# Side-chain changes in a minibinder against a Paenibacillus DUF4367 protein

The target was a DUF4367 domain-containing protein from Paenibacillus, possibly a single domain of it: MICILLAFTVHPVVHAEPVHDKKPEVGYGYDAPLRIKKPIHPEVPKSWRLETKKFENSILLAYFDSDDNDLIMTIFEENRRSMVPVAQSEQTVINNTTYSFYPWKSKQRGWVLRWVKGDVYFEMSSFTLNVDEMITIAETITKQVKE

The starting design was a helical minibinder of 94 residues: MEEEEEEEVEELKRRIINEVLALGVQLEYALSQPNATEEKKEKARKKFLDVLDDLVEFFPEFEPLKEEVKKMKIEDLKDLVKIIMKRVAKLRSQ

All structures and binding outcomes here were computed, and none was measured.

The site lay largely on the target's strands, where hydrophobic F55, F64, L71 and F76 sat among charged R49, E51, K53, E78, R114 and E123. Target loops around D68, R81 and K105 bordered it. The binder's helix 1 made most of the starting contacts, with additions from helices 2 and 4. Each design was built on and compared with the baseline, the best design up to that point.

## Design 1: E28K

With E28K, predicted binding was about unchanged. The binder's E28, in helix 1, had formed a salt bridge with target K53. Lysine put a like charge there instead, and binder V25 also lost its packing on K53. Tolerance of this reversal suggested that the bridge added little in the starting design, which remained the baseline.

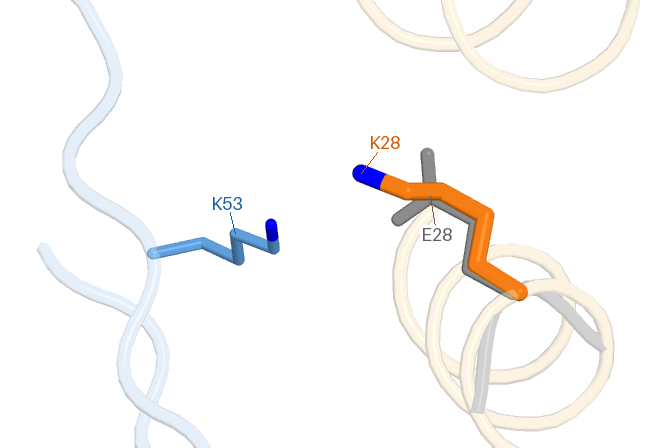
E28K near target K53, with the old binder overlaid on the new pose, the old side chain gray, the new one orange and target residues blue. Only one of the repeated predictions is pictured each time, with dashes for its possible hydrogen bonds; the description keeps to bonds found in a majority of the models.

## Design 2: E10R

E10R was predicted to stabilize the complex. Neither side chain at this helix 1 position touched the target steadily, but the pose shifted. Binder E11 gained a salt bridge with target R114, while binder Q26 lost its hydrogen bond to the target's N69 backbone and binder R92 lost its bridge to target E123. The benefit was presumably indirect, perhaps through the altered charge of a glutamate-rich stretch. E10R entered the baseline.

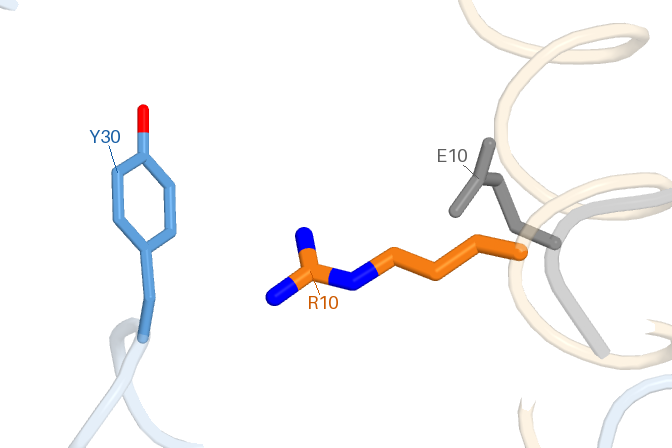
E10R and target Y30, with the old binder overlaid on the new pose.

## Design 3: E19R

Predicted affinity fell with E19R. In the baseline, E19 of helix 1 packed against target W104 and K105 and hydrogen-bonded to the backbone of K105 and S106. Arginine kept only the W104 contact. A carboxylate can accept hydrogen bonds from backbone amides, whereas arginine's side chain is a donor, which may explain the loss. New contacts between binder K40 and target D68 did not compensate, and E19 was kept.

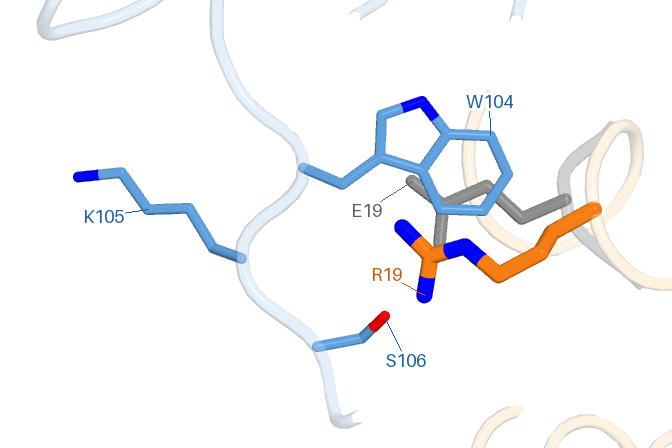
E19R beside target W104, K105 and S106.

## Design 4: R14E

R14E gave a poorer predicted binder. R14, in helix 1, had bridged to target E78 and packed on target R81 despite their like charges. Glutamate found a bridge to target R80 but lay close to acidic target E123, and binder E11 lost its bridge to target R114. This patch of mixed charge seemed to suit arginine better, and R14 stayed.

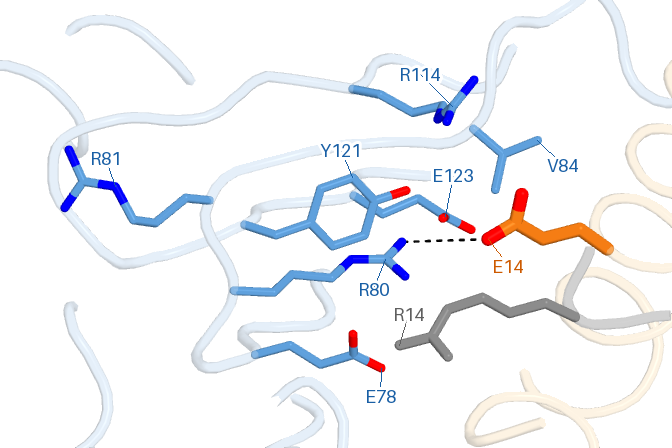
R14E among target E78, R80, R81, R114 and E123.

## Design 5: L23W, Y29W and K47S

Together, L23W, Y29W and K47S were predicted to weaken binding greatly. In helix 1, W23 kept leucine's contact with target F127 and added target L71. W29 still touched target R49 and N69, but lacked tyrosine's hydrogen bond to R49 and its packing on target E51 and F64. In helix 2, serine lost the contact that K47 had made with target Q108. A poor fit of the larger ring at 29 was plausible, though no single change could be blamed. All three were discarded.

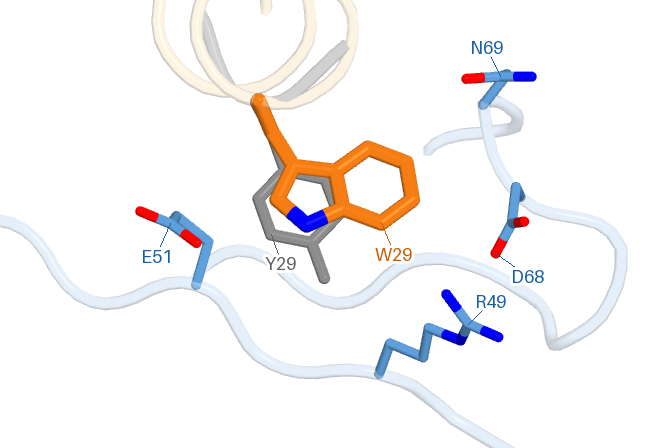
Y29W near target R49, E51 and N69, with the old binder overlaid on the new pose.

## Design 6: E11D, L23V and E28Q

Predicted binding was sharply reduced by E11D, L23V and E28Q, all in helix 1. E11 had bridged to target R81 and R114 and packed on target V84. Aspartate, equally charged but one carbon shorter, only grazed target V86. V23 lost target F127, and neutral Q28 merely brushed target K53. Binder N18 also left target F76. Given the tolerance of E28K earlier, the shortened side chains at 11 and 23 were the likelier causes. The baseline stood.

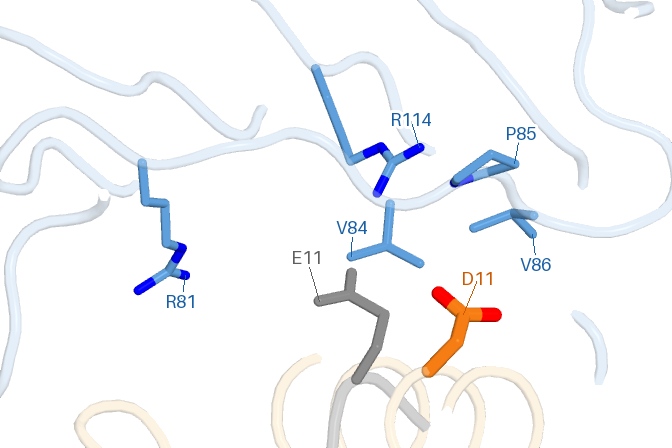
E11D near target R81, V84, V86 and R114.

## Design 7: L23M, Q33G and K40P

The combination of L23M, Q33G and K40P was predicted to destabilize the complex. Methionine traded leucine's packing on target F127 for a marginal contact with target L71. Glycine, in a binder loop, removed Q33's faint contacts with target R49 and N69. Proline erased the salt bridges from K40 to target D68 and D70 and, lacking an amide hydrogen, may also have disturbed helix 2. These effects could not be separated, and none of the changes was retained.

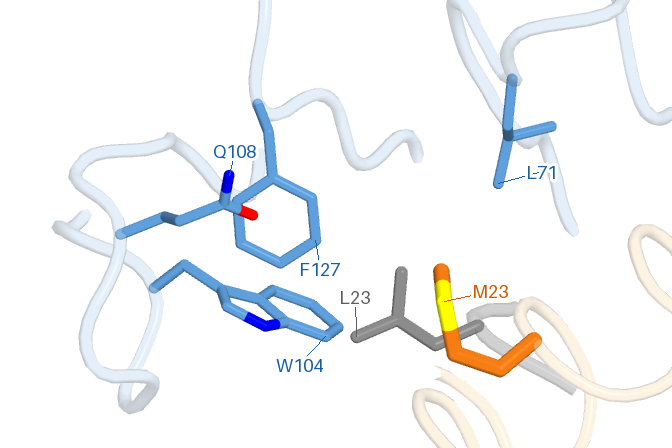
L23M with target L71, W104, Q108 and F127.

## Design 8: L12F, Y29F and D50P

L12F, Y29F and D50P lowered predicted affinity. In helix 1, F12 packed on target K105 as leucine had. F29 preserved tyrosine's packing on target E51, F64 and N69, but had no hydroxyl to bond with target R49. P50 lost aspartate's hydrogen bond to target Q108 and placed a proline in helix 2. Either the missing hydrogen bonds or helix strain could have been responsible. The set was dropped.

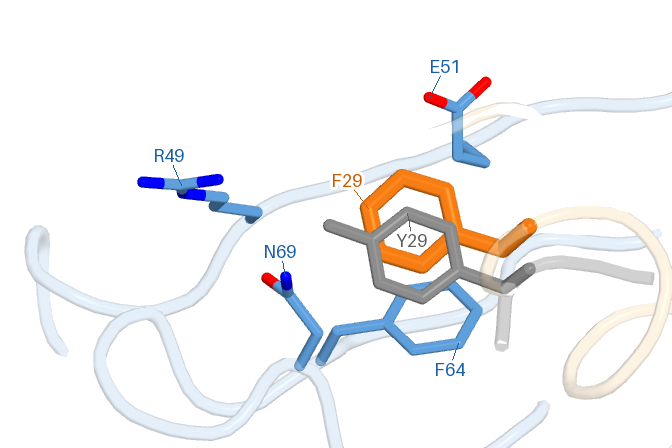
Y29F beside target R49, E51, F64 and N69.

## Design 9: E11N, R14K and E28D

E11N, R14K and E28D made a much poorer predicted binder. N11 packed on target V86 but gave up the bridges to target R81 and R114. K14 and D28 made no steady contact, losing the bridges to target E78 and K53, respectively. Both had kept their charge, which suggested that reach and geometry also mattered along helix 1, although their individual costs were unknown. The baseline was kept.

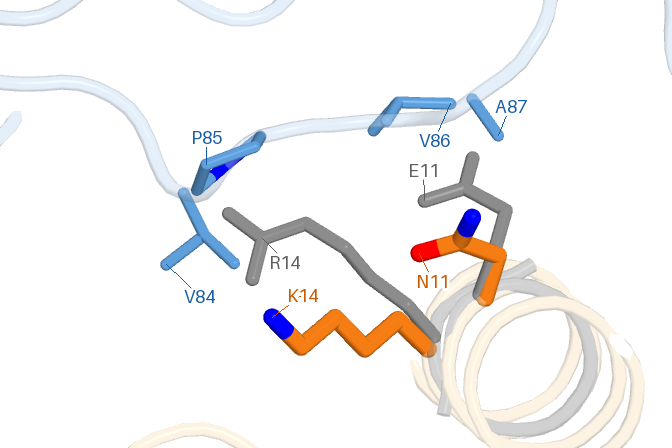
E11N and R14K near target V84, P85, V86 and A87, with the old binder overlaid on the new pose.

## Design 10: E11Q

On its own, E11Q was predicted to weaken binding. Glutamine has glutamate's length without its charge. It packed on target Y102 instead of bridging to target R81 and R114, and the pose shifted, separating binder E19 from target W104. Binder M85 gained packing on target F55, but not to any net benefit. Read alongside the aspartate and asparagine variants, this suggested that position 11 needed both charge and length. E11 was retained.

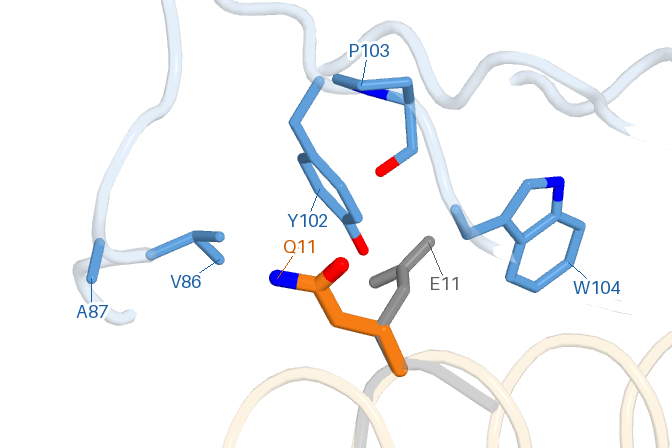
E11Q near target V86, Y102 and W104, with the old binder overlaid on the new pose.

## Design 11: L12Q, R15E and Q26V

Predicted affinity rose with L12Q, R15E and Q26V, all in helix 1. L12 had simply packed on target K105, whereas Q12 also hydrogen-bonded to its backbone and touched target S106. R15 had rested on target V86 and Y102. E15 instead packed on target W104 and K105 and hydrogen-bonded to the K105 and S106 backbone and the S106 side chain. At position 26, glutamine's contact with target L71 gave way to valine packing on target F64 and N69.

The pose shifted, bringing binder I16 onto target S106, binder L23 onto target L71 and binder E19 into a salt bridge with target K107. A closer polar match to this lysine-rich loop was a plausible explanation, but no change was tested alone. All three joined E10R in the baseline.

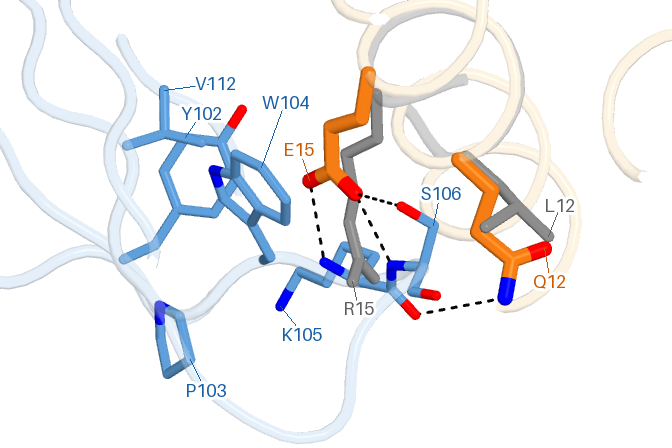
R15E and L12Q beside target W104, K105 and S106, with the old binder overlaid on the new pose.

## Design 12: K86N

K86N reduced predicted binding. K86, in helix 4, had no steady target contact, and asparagine only skimmed target F55. The pose nevertheless shifted: binder E8 lost its packing on target K105, Q12 its hydrogen bond to that residue, and E11 its bridge to target R114. Asparagine favors helices less than lysine does, but the local contacts did not explain these distant losses. K86 stayed.

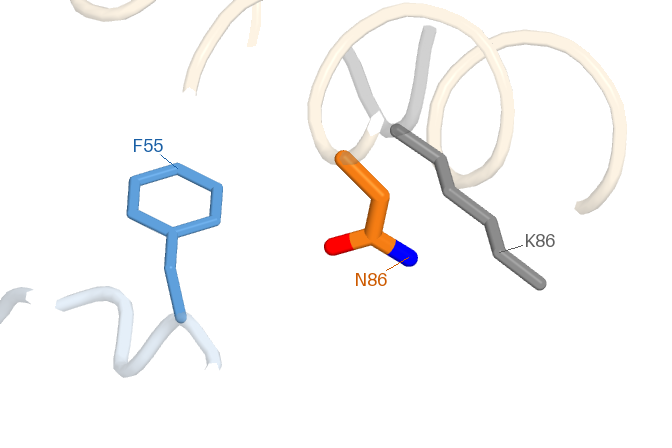
K86N next to target F55.

## Design 13: E15M, I16S and N18V

E15M, I16S and N18V were predicted to destabilize the complex substantially. M15 packed on target Y102, W104 and K105 but lost glutamate's hydrogen bonds to the loop. S16 lost isoleucine's contact with target S106. V18 touched target W104, giving up asparagine's packing on target F76 and hydrogen bond to target E123. As the pose shifted, binder Q12 also lost its bond to target K105. New packing apparently could not replace this polar network on helix 1, and the changes were set aside.

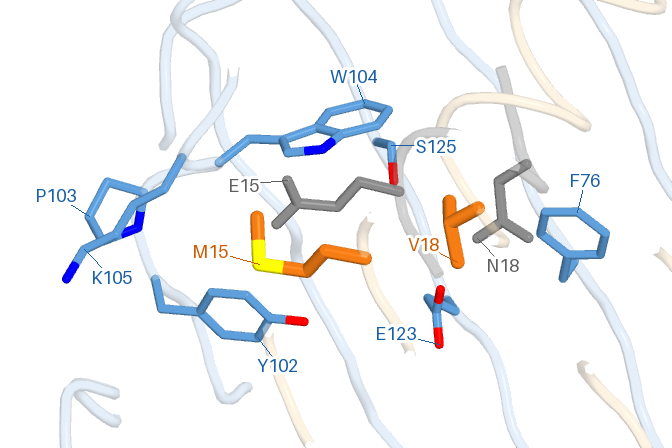
E15M and N18V among target F76, Y102, W104, K105 and E123.

## Design 14: S93G

S93G left predicted affinity essentially level. S93, at the end of helix 4, had hydrogen-bonded to target N57, while glycine made only glancing contact with target Y30. A bond so near the binder's terminus probably contributed little. The baseline kept serine.

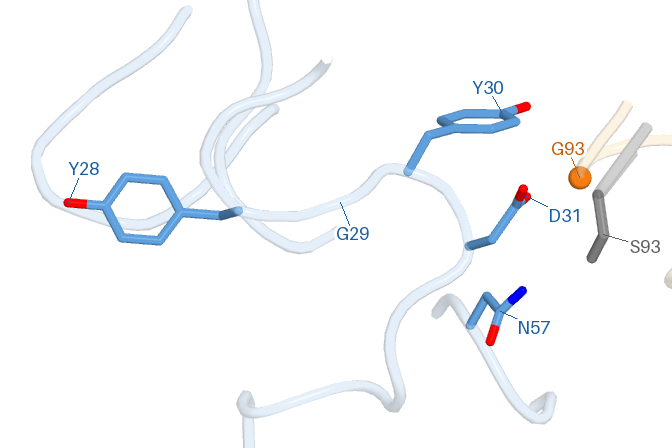
S93G near target Y30 and N57.

## Design 15: E7D

Predicted binding was much the same with E7D. Neither acid at this early helix 1 position held a steady target contact, consistent with the shorter one being tolerated. Elsewhere, binder R92 gained a bridge to target E123 but also approached the like charge of target R81. E7 remained.

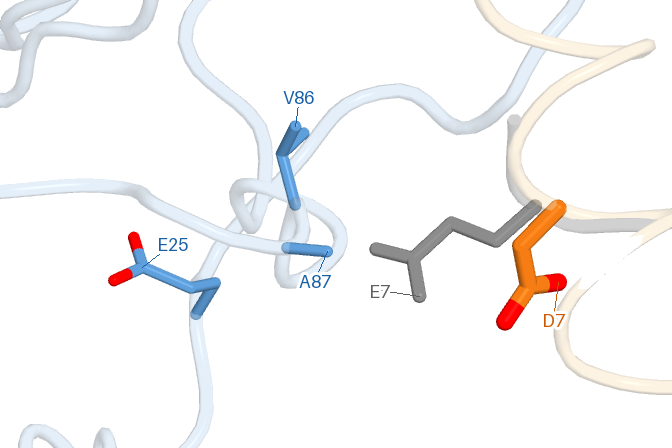
E7D with target E25, V86 and A87.

## Design 16: L21Y, E28H and K47L

L21Y, E28H and K47L caused a large fall in predicted affinity. In the baseline, L21 packed on target F55 and F76, E28 bridged to target K53, and K47 bonded to the target's D68 backbone and bridged to D70. The variant could not be placed reliably on the target, so its contacts were unknown. Tyrosine may have crowded the aromatic patch, and leucine could not supply lysine's polar bonds, but these were conjectures. The changes were not kept.

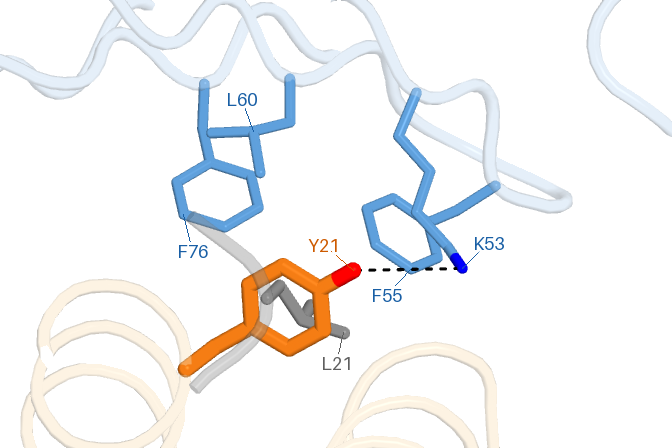
L21Y, in an uncertain pose, near target K53, F55, L60 and F76.

## The final design

Design 11 was the best overall, carrying E10R, L12Q, R15E and Q26V. It was a far better predicted binder than the start, with a confidently modelled interface.

Its sequence was: MEEEEEEEVREQKREIINEVLALGVVLEYALSQPNATEEKKEKARKKFLDVLDDLVEFFPEFEPLKEEVKKMKIEDLKDLVKIIMKRVAKLRSQ

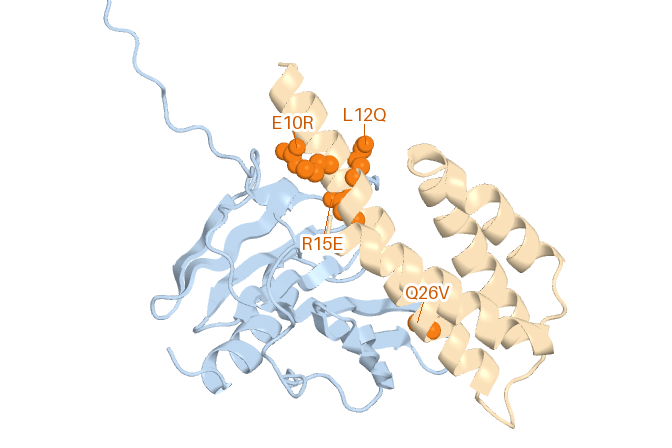
The final complex, with the target pale blue, the binder pale orange and the side chains that differ from the start as orange spheres.

## What the predictions favored

The predictions favored a helix 1 that combined a hydrophobic face with well-placed polar groups. Binder L21 covered target F55 and F76, A22 and L23 met target L71, and V25, V26 and Y29 lay across the strands, with Y29 also bonding to target R49. Most of these positions were never varied alone, so their support came mainly from the modelled structure.

The clearest preferences were for glutamate at binder position 11, facing target R114, arginine at 14, facing target E78, and glutamate at 19, beside the target's W104 to K107 loop. The best design also offered that loop hydrogen-bonding side chains in Q12 and E15, while binder N18 bonded to target E123 and K40 and K47 met the acidic stretch from target D67 to D70. Arginine at 10 and lysine at 86 were favored without steady contacts of their own.

Binder positions 7 and 93, and 28 in the starting design, tolerated the single changes tried. The predictions argued against neutralizing E11 or reversing the charge at 14 or 19. Less certainly, because the changes came in groups, they disfavored shortening side chains that formed salt bridges, enlarging 21 or 29, putting proline in helix 2, and replacing the polar groups at 15 and 18 with hydrophobic ones.